# Nanobody edits at the interface with a tetratricopeptide repeat protein

Target, a tetratricopeptide repeat protein: MGKNREFYDKRDHSKAIAKYYDLLDRYNGTNAKSIKNQLTRLIRKDPYFLDSYLLLYEVLRDEEAFEEAEKVLDEAYKKALEMITDKNGKWPNVLEWGWLENRHIIRTILNKAISLWESNQIDDALNLFRNLLRTNPNDNIGARYYILAITMKISLSEFEKRFDRGGFYDNELPQWFEKNYKKFPDEFGWWEKAIKYE

Starting nanobody, numbered sequentially rather than by an antibody scheme: QVQLQESGGGLVQPGGSLRLSCAASGFNFNLYDMYWVRQAPEKGLEWVSTIGDTHGPPYYKDSVKGRFTVSRDNAKNTLYLQMNSLKPEDAAQYYCATERFTILLFLIYRGQGTQVTVSS

Structure prediction before any mutation:
Amino acid sequence: MGKNREFYDKRDHSKAIAKYYDLLDRYNGTNAKSIKNQLTRLIRKDPYFLDSYLLLYEVLRDEEAFEEAEKVLDEAYKKALEMITDKNGKWPNVLEWGWLENRHIIRTILNKAISLWESNQIDDALNLFRNLLRTNPNDNIGARYYILAITMKISLSEFEKRFDRGGFYDNELPQWFEKNYKKFPDEFGWWEKAIKYE
Amino acid sequence: QVQLQESGGGLVQPGGSLRLSCAASGFNFNLYDMYWVRQAPEKGLEWVSTIGDTHGPPYYKDSVKGRFTVSRDNAKNTLYLQMNSLKPEDAAQYYCATERFTILLFLIYRGQGTQVTVSS
Repeated sequence: MGKNREFYDKRDHSKAIAKYYDLLDRYNGTNAKSIKNQLTRLIRKDPYFLDSYLLLYEVLRDEEAFEEAEKVLDEAYKKALEMITDKNGKWPNVLEWGWLENRHIIRTILNKAISLWESNQIDDALNLFRNLLRTNPNDNIGARYYILAITMKISLSEFEKRFDRGGFYDNELPQWFEKNYKKFPDEFGWWEKAIKYE
Repeated sequence: QVQLQESGGGLVQPGGSLRLSCAASGFNFNLYDMYWVRQAPEKGLEWVSTIGDTHGPPYYKDSVKGRFTVSRDNAKNTLYLQMNSLKPEDAAQYYCATERFTILLFLIYRGQGTQVTVSS
């Protein structure tokens, strides 16, 4: 039964999404207390809309409240796993980014993986990135880039210095990936076959 | 800076058609998913369709599938939404959007929107 299971978030978050976009548009670093209070209230109204936690996480990191930030991310991550895993803790076969309804969950797992990488919990981070790639081989979020960086022993800090261009990546990142991934056929061979038959 | 500008909205009769455009700048358009969302006065924000960079098929909300077609022209940094067989329930402010991904920051960028009105 779980062998071909696809996850799709059927919850109605439309009101939370509207409020979240309003808060996202208004947050500028000078109104952090007001934004945090409203996000806390939004989380109470819709605890399974995870983007509210992620914006709160970002606000807390901007304030250098790192311990509190990690608590918020961990709560969101536990809810993300609760939503997508079956009774045995197994991930779905398909968790696609293309469904906008799934994105808040996928963003949460991605942020958790990055947090694990930042704190040098490499095996745990790699496990999450691999699950994100396996369940969505089109890889809209770029999990393959993070897997390759880790495999090549590139730190998170070095990856950011090389490839982050003001919050977006440019063509240097996919060019670097194309030059290097075939060196690791055990890691990417399955993925290469999967994208060729789409 | 990221800029998204929607156009092509207007007033149309039920069953009519409109084509929305979204001009994008300030980021490497061809590397990022683009999507359309809409908001009606008595409803929250809902997604309409998503189109990936070069590797994935477009996705549609069930209520618009078969009637709406999303497309993109990477040479022109432009996203399109062809809307056919329009219904009163499609009336909304339509926004194009993209998501900024870096390791440490999620931001959703959207434009000011363009209004679609379907009058009986």

All structures and affinity changes described here are computed predictions, not experimental measurements.

## L31N+R100K+T102K+F106D

Predicted affinity decreases sharply with L31N+R100K+T102K+F106D, so the starting nanobody remains the template, the best design so far. In the template, binder Leu31 in CDR1 rests on target Asp170. In CDR3, Arg100 meets target Gly167, Thr102 meets target Asp164, Gly167 and Phe168, and Phe106 lies against target Leu54 and Arg107. The mutant cannot be placed reliably. Burying new charges at 102 and 106 may be costly, but no single edit can be blamed.

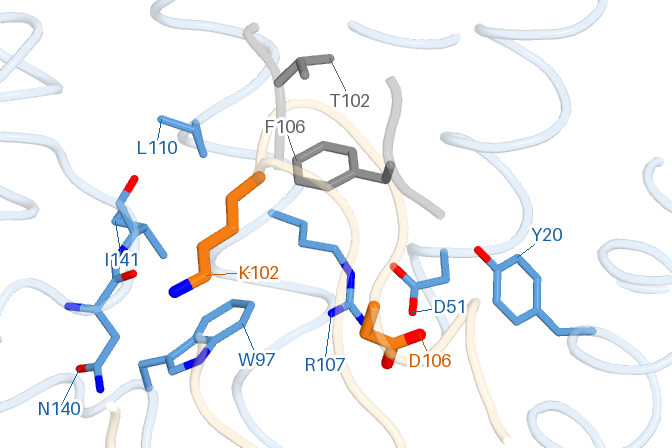
T102K and F106D overlaid on the template's pose, with old side chains gray, new ones orange and target residues, including Trp97, Arg107 and Leu110, blue. These views use one predicted model apiece and draw its polar contacts as dashes; the text follows the consensus of the predictions, so the two can differ.

## L107K

L107K increases predicted affinity, and the mutant becomes the template. Neither leucine nor lysine at this CDR3 position holds a stable contact with the target, and a backbone hydrogen bond between binder Leu45 and target Ser14 disappears. The contacts do not explain the gain, although lysine may suit a solvent-facing position better.

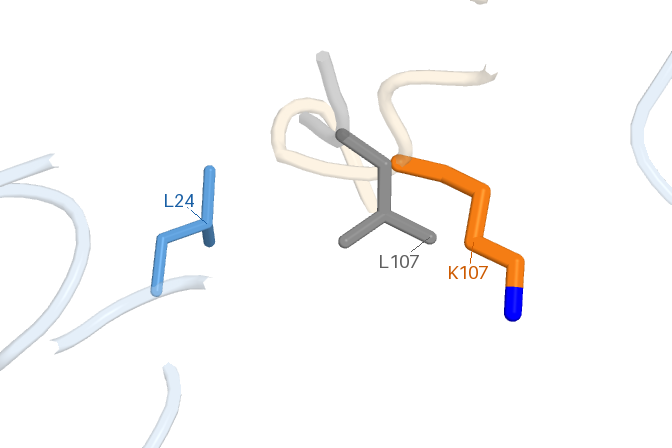
L107K with target Leu24.

## T102F+F106N

With T102F+F106N, predicted affinity is essentially unchanged, and the template is kept. Binder Thr102 touches only target Tyr169 in this template, whereas Phe102 also reaches target Phe159, Phe163, Asp164, Gly167 and Phe168. Binder Asn106 stays against target Arg107, and binder Arg100 loses its hydrogen bond to the target Gly167 backbone. Broader packing at 102 may offset the loss of the ring at 106.

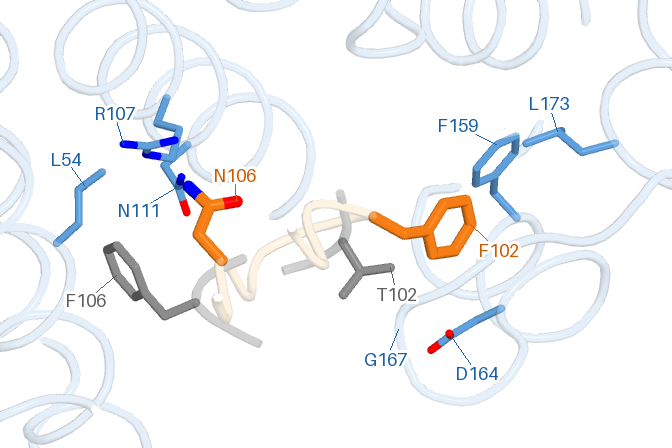
T102F and F106N with target Arg107, Phe159, Asp164 and Gly167.

## G52N+R100T+I103L+L104G

Predicted affinity increases with G52N+R100T+I103L+L104G, and all four edits are carried forward. In CDR2, Asn52 hydrogen-bonds to target Asn138 and Asn140, where glycine has no lasting contact. Binder Thr100 keeps the arginine's contact with target Phe168 but gives up Gly167.

Binder Ile103 contacts only target Ile114, while Leu103 adds target Tyr146, Leu156, Phe159 and Glu160, and its backbone bonds to target Tyr146 and Tyr169. Binder Gly104 replaces an unengaged leucine and bonds through its backbone to target Asn111. A flexible glycine may help seat Leu103 in this largely hydrophobic pocket, though the edits' contributions cannot be separated.

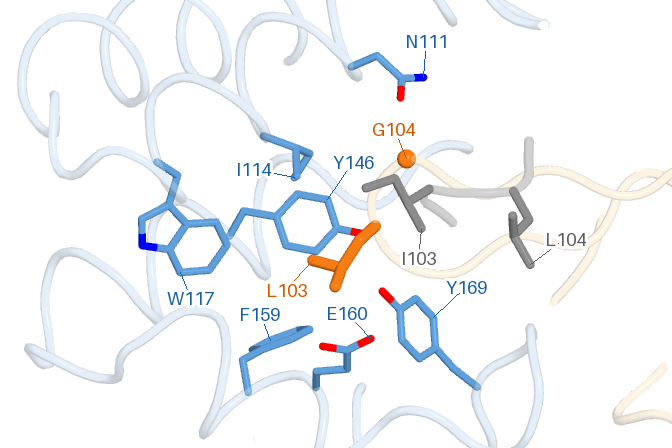
I103L and L104G, with the old binder overlaid on the new pose, among target Asn111, Ile114, Tyr146 and Phe159.

## F106N

On its own, F106N decreases predicted affinity and is not retained. In the current template, binder Phe106 sits against target Trp97, Arg107 and Leu110, of which asparagine keeps only Arg107. The backbone bond from binder Leu103 to target Tyr146 is also lost. A small polar amide probably covers this surface less well than a phenyl ring.

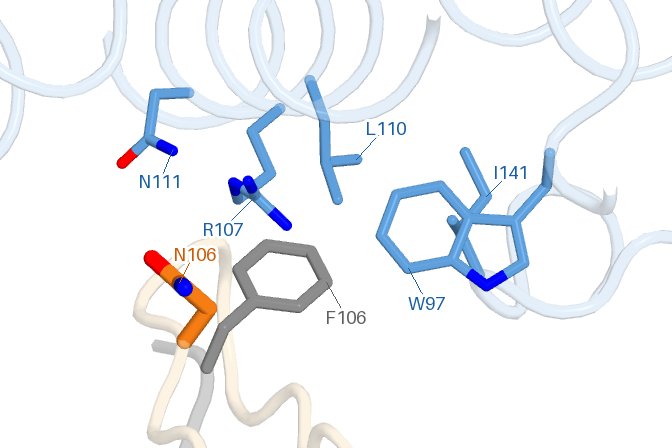
F106N with target Trp97, Arg107 and Leu110.

## F101L

F101L leaves predicted affinity about level, so the template stands. Binder Phe101 contacts target Asn140 and Ile141 and shares a backbone hydrogen bond with target Gly167. Leucine keeps Ile141 and otherwise turns to target Trp97, Arg107 and Leu110. Binder Thr102 meanwhile moves its hydrogen bond from target Asp164 to the Gly167 backbone. The two hydrophobic residues appear to offer comparable fits.

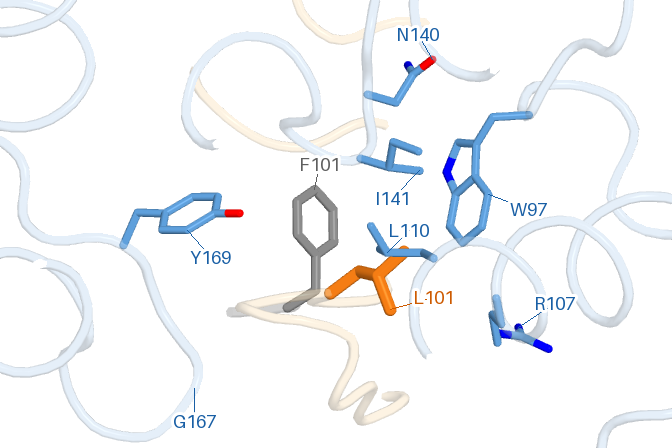
F101L with target Trp97, Leu110, Asn140 and Ile141.

## T54Q

The T54Q mutant shows no appreciable change in predicted affinity and is set aside. Neither threonine nor glutamine at this CDR2 position engages the target consistently, so exchanging one neutral polar side chain for another plausibly matters little.

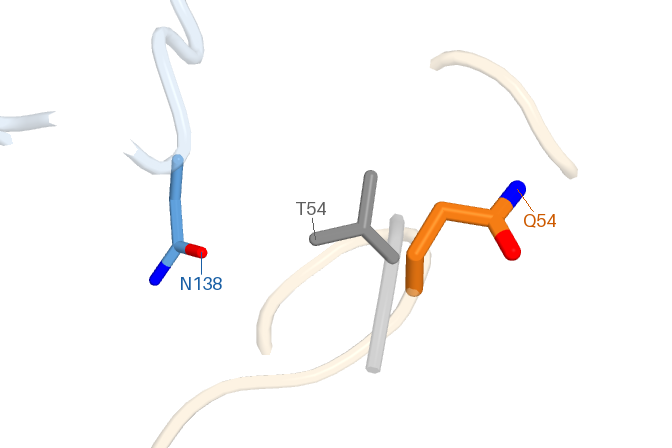
T54Q with target Asn138.

## Y32I

Predicted affinity decreases with Y32I, and the template keeps its tyrosine. Binder Tyr32 in CDR1 lies against target Phe168 and hydrogen-bonds to the target Tyr169 backbone. Isoleucine does neither, presumably because it lacks both the ring's reach and the hydroxyl. A new salt bridge from binder Lys61 to target Glu101 does not make up the difference.

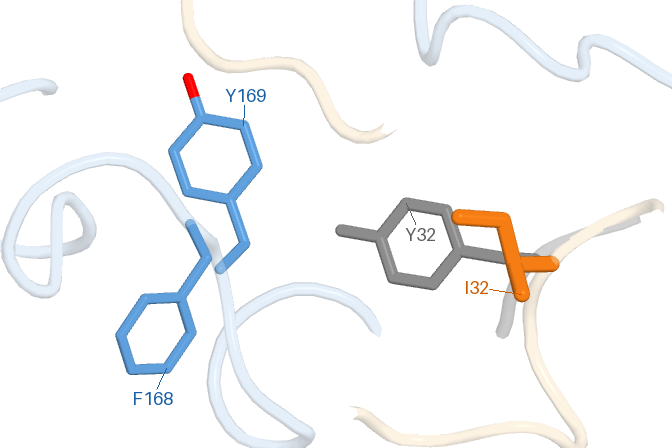
Y32I with target Phe168 and Tyr169.

## E99Y

E99Y causes a large decrease in predicted affinity and is discarded. Binder Glu99 in CDR3 rests on target Trp97 and forms salt bridges with target Arg103 and Arg107. With tyrosine there, no dependable binding arrangement emerges. The likely reason is that a bulky neutral ring cannot balance the two arginines as a carboxylate does.

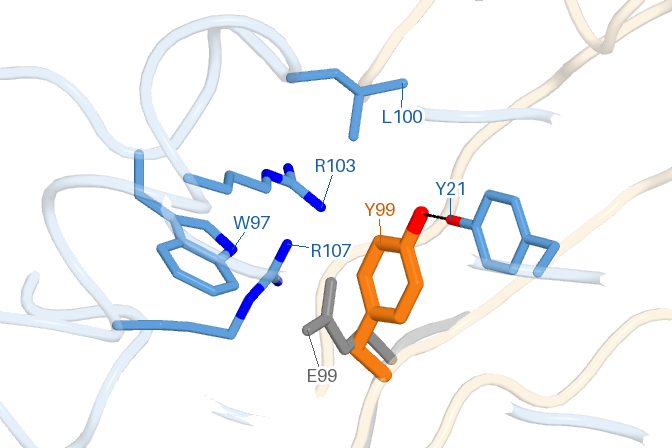
E99Y with target Trp97, Arg103 and Arg107.

## Y32L

Y32L decreases predicted affinity, leaving the template in place. Like isoleucine, leucine loses the tyrosine's contacts with target Phe168 and Tyr169. Binder Phe106 also parts from target Trp97 and Leu110. Together, the two aliphatic substitutions suggest that hydrophobicity alone is insufficient at binder position 32, without showing whether the ring or the hydroxyl matters more.

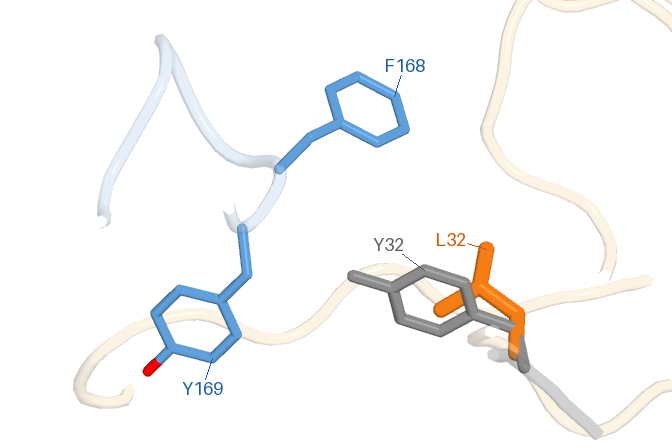
Y32L with target Phe168 and Tyr169.

## L31F

Predicted affinity holds roughly steady with L31F, which is not adopted. Binder Leu31 contacts target Asp170, whereas the larger phenylalanine meets target Asn171 and Pro174. Binder Thr102 loses its hydrogen bond to target Asp164. This CDR1 position seems able to trade one patch of surface for another with little net effect.

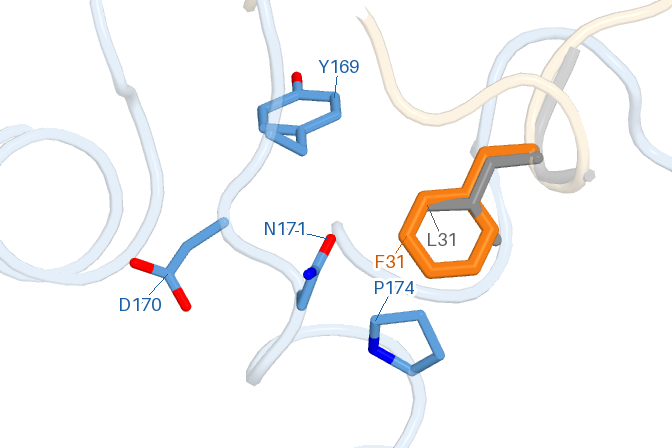
L31F with target Asp170, Asn171 and Pro174.

## G56A+F106Y

The pair G56A+F106Y decreases predicted affinity, and both edits are dropped. Binder residue 56 in CDR2 only grazes target Asn138 in either form. Binder Tyr106 gains hydrogen bonds to target Tyr20 and Asp51 and keeps Arg107, but leaves Trp97 and Leu110. The new bonds may not repay the lost packing and the cost of removing water from the hydroxyl, although Ala56 could also contribute.

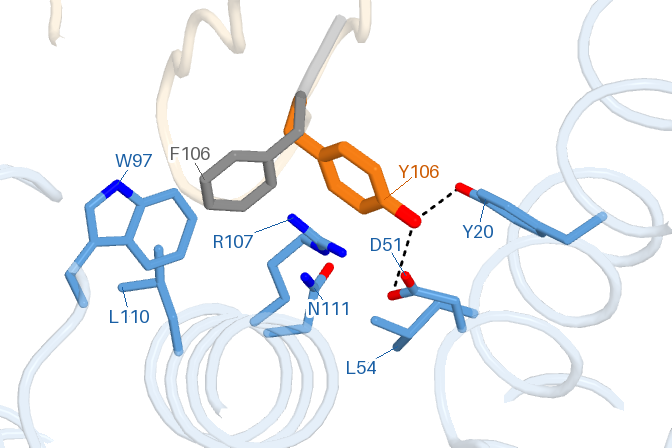
F106Y with target Tyr20, Asp51, Trp97, Arg107 and Leu110.

## N28D

With N28D, predicted affinity decreases and the template is unchanged. Binder Asn28 in CDR1 lies against target Asp170, while aspartate instead hydrogen-bonds to target Asn171. Repulsion between the two carboxylates is a plausible cause. Binder Phe106 also loses target Trp97 and Leu110, so the effect may not be purely local.

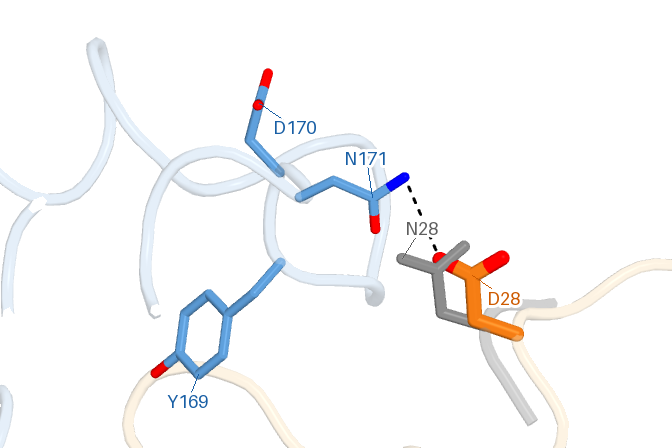
N28D with target Tyr169, Asp170 and Asn171.

## D53P+F101L

D53P+F101L increases predicted affinity and supplies the new template. In CDR2, Asp53 skims target Asn138 and Asn140, and proline skims only the latter. Binder Leu101 keeps target Ile141 and exchanges the phenylalanine's Asn140 and Gly167 contacts for target Trp97 and Leu110. Binder Thr102 again bonds to the target Gly167 backbone.

Because F101L alone is neutral on the same template, the gain points to Pro53, by itself or in combination with Leu101. Its marginal contact offers no explanation, but proline may stiffen CDR2 or remove an unhelpful charge.

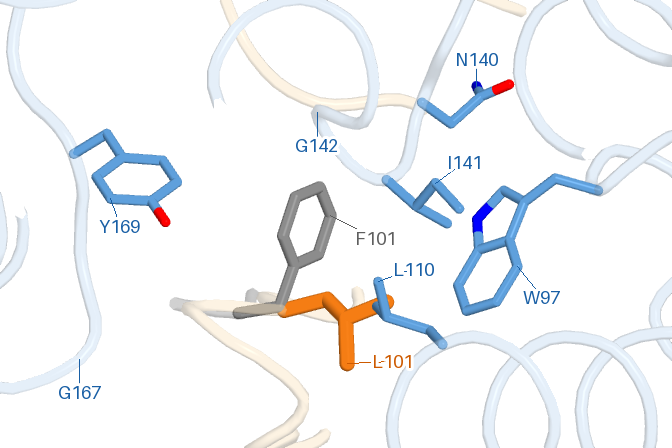
F101L with target Trp97, Leu110, Ile141 and Gly167.

## H55G+F106P

Predicted affinity decreases for H55G+F106P, and neither edit is kept. In CDR2, Gly55 loses the histidine's faint contact with target Asn138. Binder Pro106 meets target Arg107, as phenylalanine does here, but binder Leu101 loses target Leu110 and binder Thr102 loses target Asp164. Proline may distort CDR3, or glycine may loosen CDR2; this mutant cannot distinguish the two.

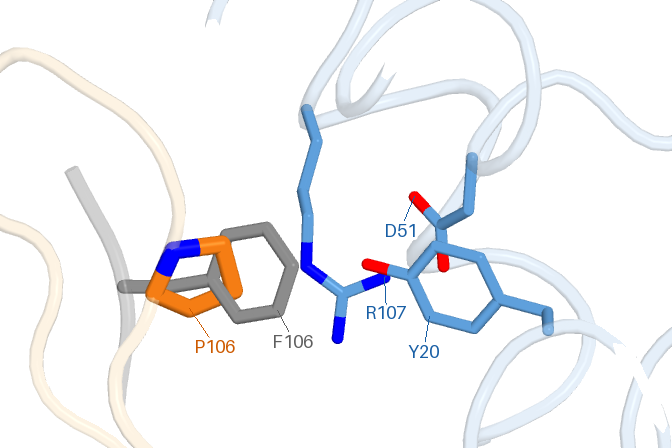
F106P with target Tyr20, Asp51 and Arg107.

## Y35I+N52Q+L103N+Y109M

Y35I+N52Q+L103N+Y109M decreases predicted affinity steeply and is rejected. Binder Ile35 in CDR1 keeps target Leu100 but loses Arg103, and binder Gln52 preserves the hydrogen bond to target Asn140. In CDR3, Met109 only brushes target Phe168, against which the tyrosine packs.

Binder Asn103 retains the backbone bonds and adds hydrogen bonds to target Glu160 and Tyr169, yet leaves the packing against Ile114, Tyr146 and Phe159 behind. A polar amide in this hydrophobic pocket is a likely liability, though it is not tested alone.

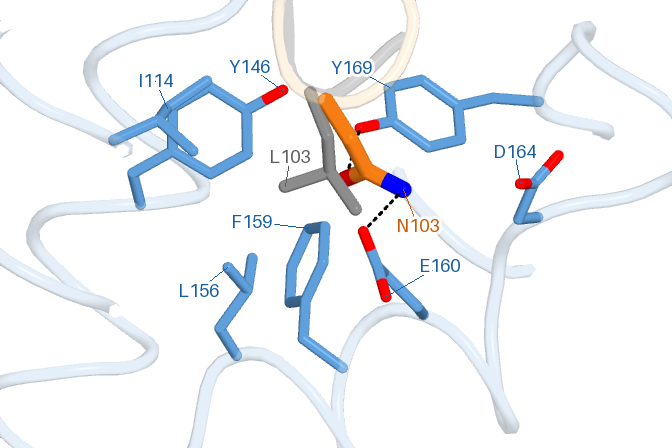
L103N with target Ile114, Tyr146, Phe159, Glu160 and Tyr169.

## T50F+Y59N+T102V+G104I

A large decrease in predicted affinity follows T50F+Y59N+T102V+G104I, so the template stays. In CDR2, Phe50 adds packing against target Trp97 and Arg103 but loses the threonine's hydrogen bond to the target Gly98 backbone. Binder Asn59 bonds to that backbone, giving up the tyrosine's bond to target Glu96 and its packing across Glu96, Gly98 and Trp99.

In CDR3, Val102 packs like threonine but lacks its hydroxyl and loses the bond to target Gly167, while Ile104 loses the backbone bond to target Asn111. Each edit removes a hydrogen bond, and the penalty may be cumulative.

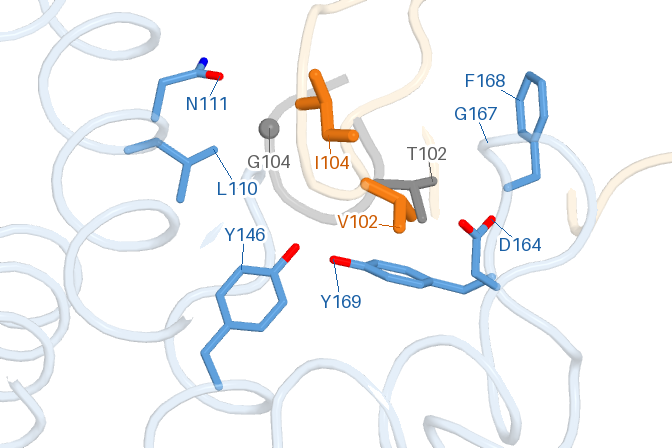
T102V and G104I with target Asn111, Asp164, Gly167 and Tyr169.

## D33F

D33F greatly decreases predicted affinity and is not carried forward. Binder Asp33 in CDR1 hydrogen-bonds to target Trp97 and Asn140 and forms a salt bridge with target Arg103. Phenylalanine lies against target Trp97, Gly98 and Asn140 but makes none of those polar interactions. The site appears to need a compact acid more than additional hydrophobic surface.

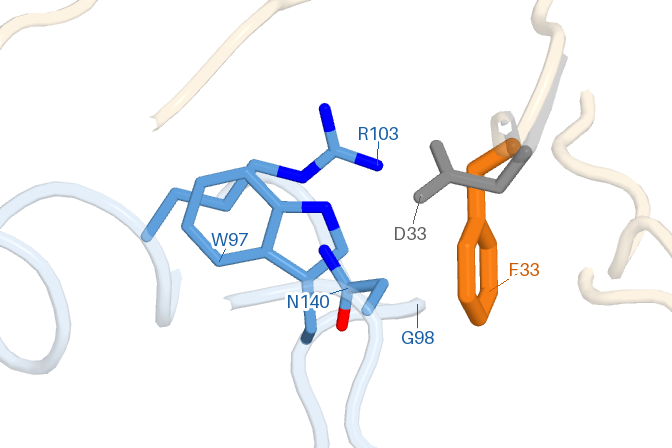
D33F with target Trp97, Gly98, Arg103 and Asn140.

## G52N+D53P+R100T+F101L+I103L+L104G+L107K

The best design overall is the template established by D53P+F101L. It carries these seven edits, its interface is modelled with confidence, and its predicted affinity is far higher than that of the starting nanobody.

Final sequence: QVQLQESGGGLVQPGGSLRLSCAASGFNFNLYDMYWVRQAPEKGLEWVSTINPTHGPPYYKDSVKGRFTVSRDNAKNTLYLQMNSLKPEDAAQYYCATETLTLGLFKIYRGQGTQVTVSS

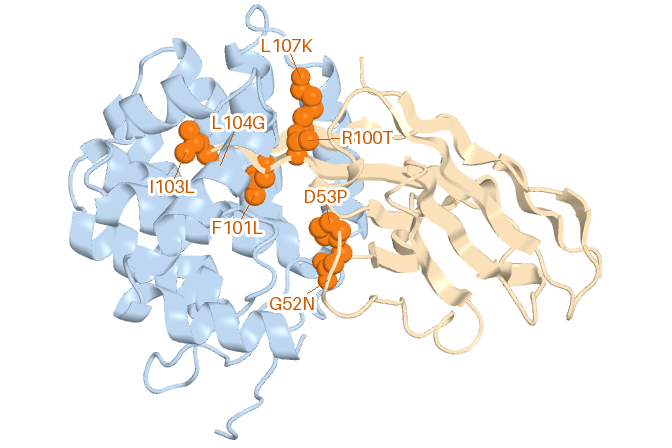
The final complex, with the target pale blue, the binder pale orange and side chains that differ from the start as orange spheres.

Against this target, the predictions favor acids at binder positions 33 and 99, facing the patch formed by target Trp97, Arg103 and Arg107. An aromatic replacement at either is very costly. Single edits also support Tyr32 against target Phe168 and Tyr169, phenylalanine over asparagine at 106 beside target Arg107, and neutral Asn28 over an acid near target Asp170.

Combined edits give less direct support for Leu103 in the pocket of target Ile114, Tyr146 and Phe159, followed by Gly104 bonding to target Asn111. The same caution applies to the hydrogen-bonding binder residues Thr50, Asn52 and Tyr59. Binder Lys107, and Pro53 alongside Leu101, are favored despite little or no direct contact from the lysine or proline. Binder positions 31 and 101 accept leucine or phenylalanine, and 54 accepts threonine or glutamine.

The predictions argue against removing either acid, making position 32 aliphatic, or trading hydrophobic packing at 103 and 106 for polar groups, even where those groups find new hydrogen bonds.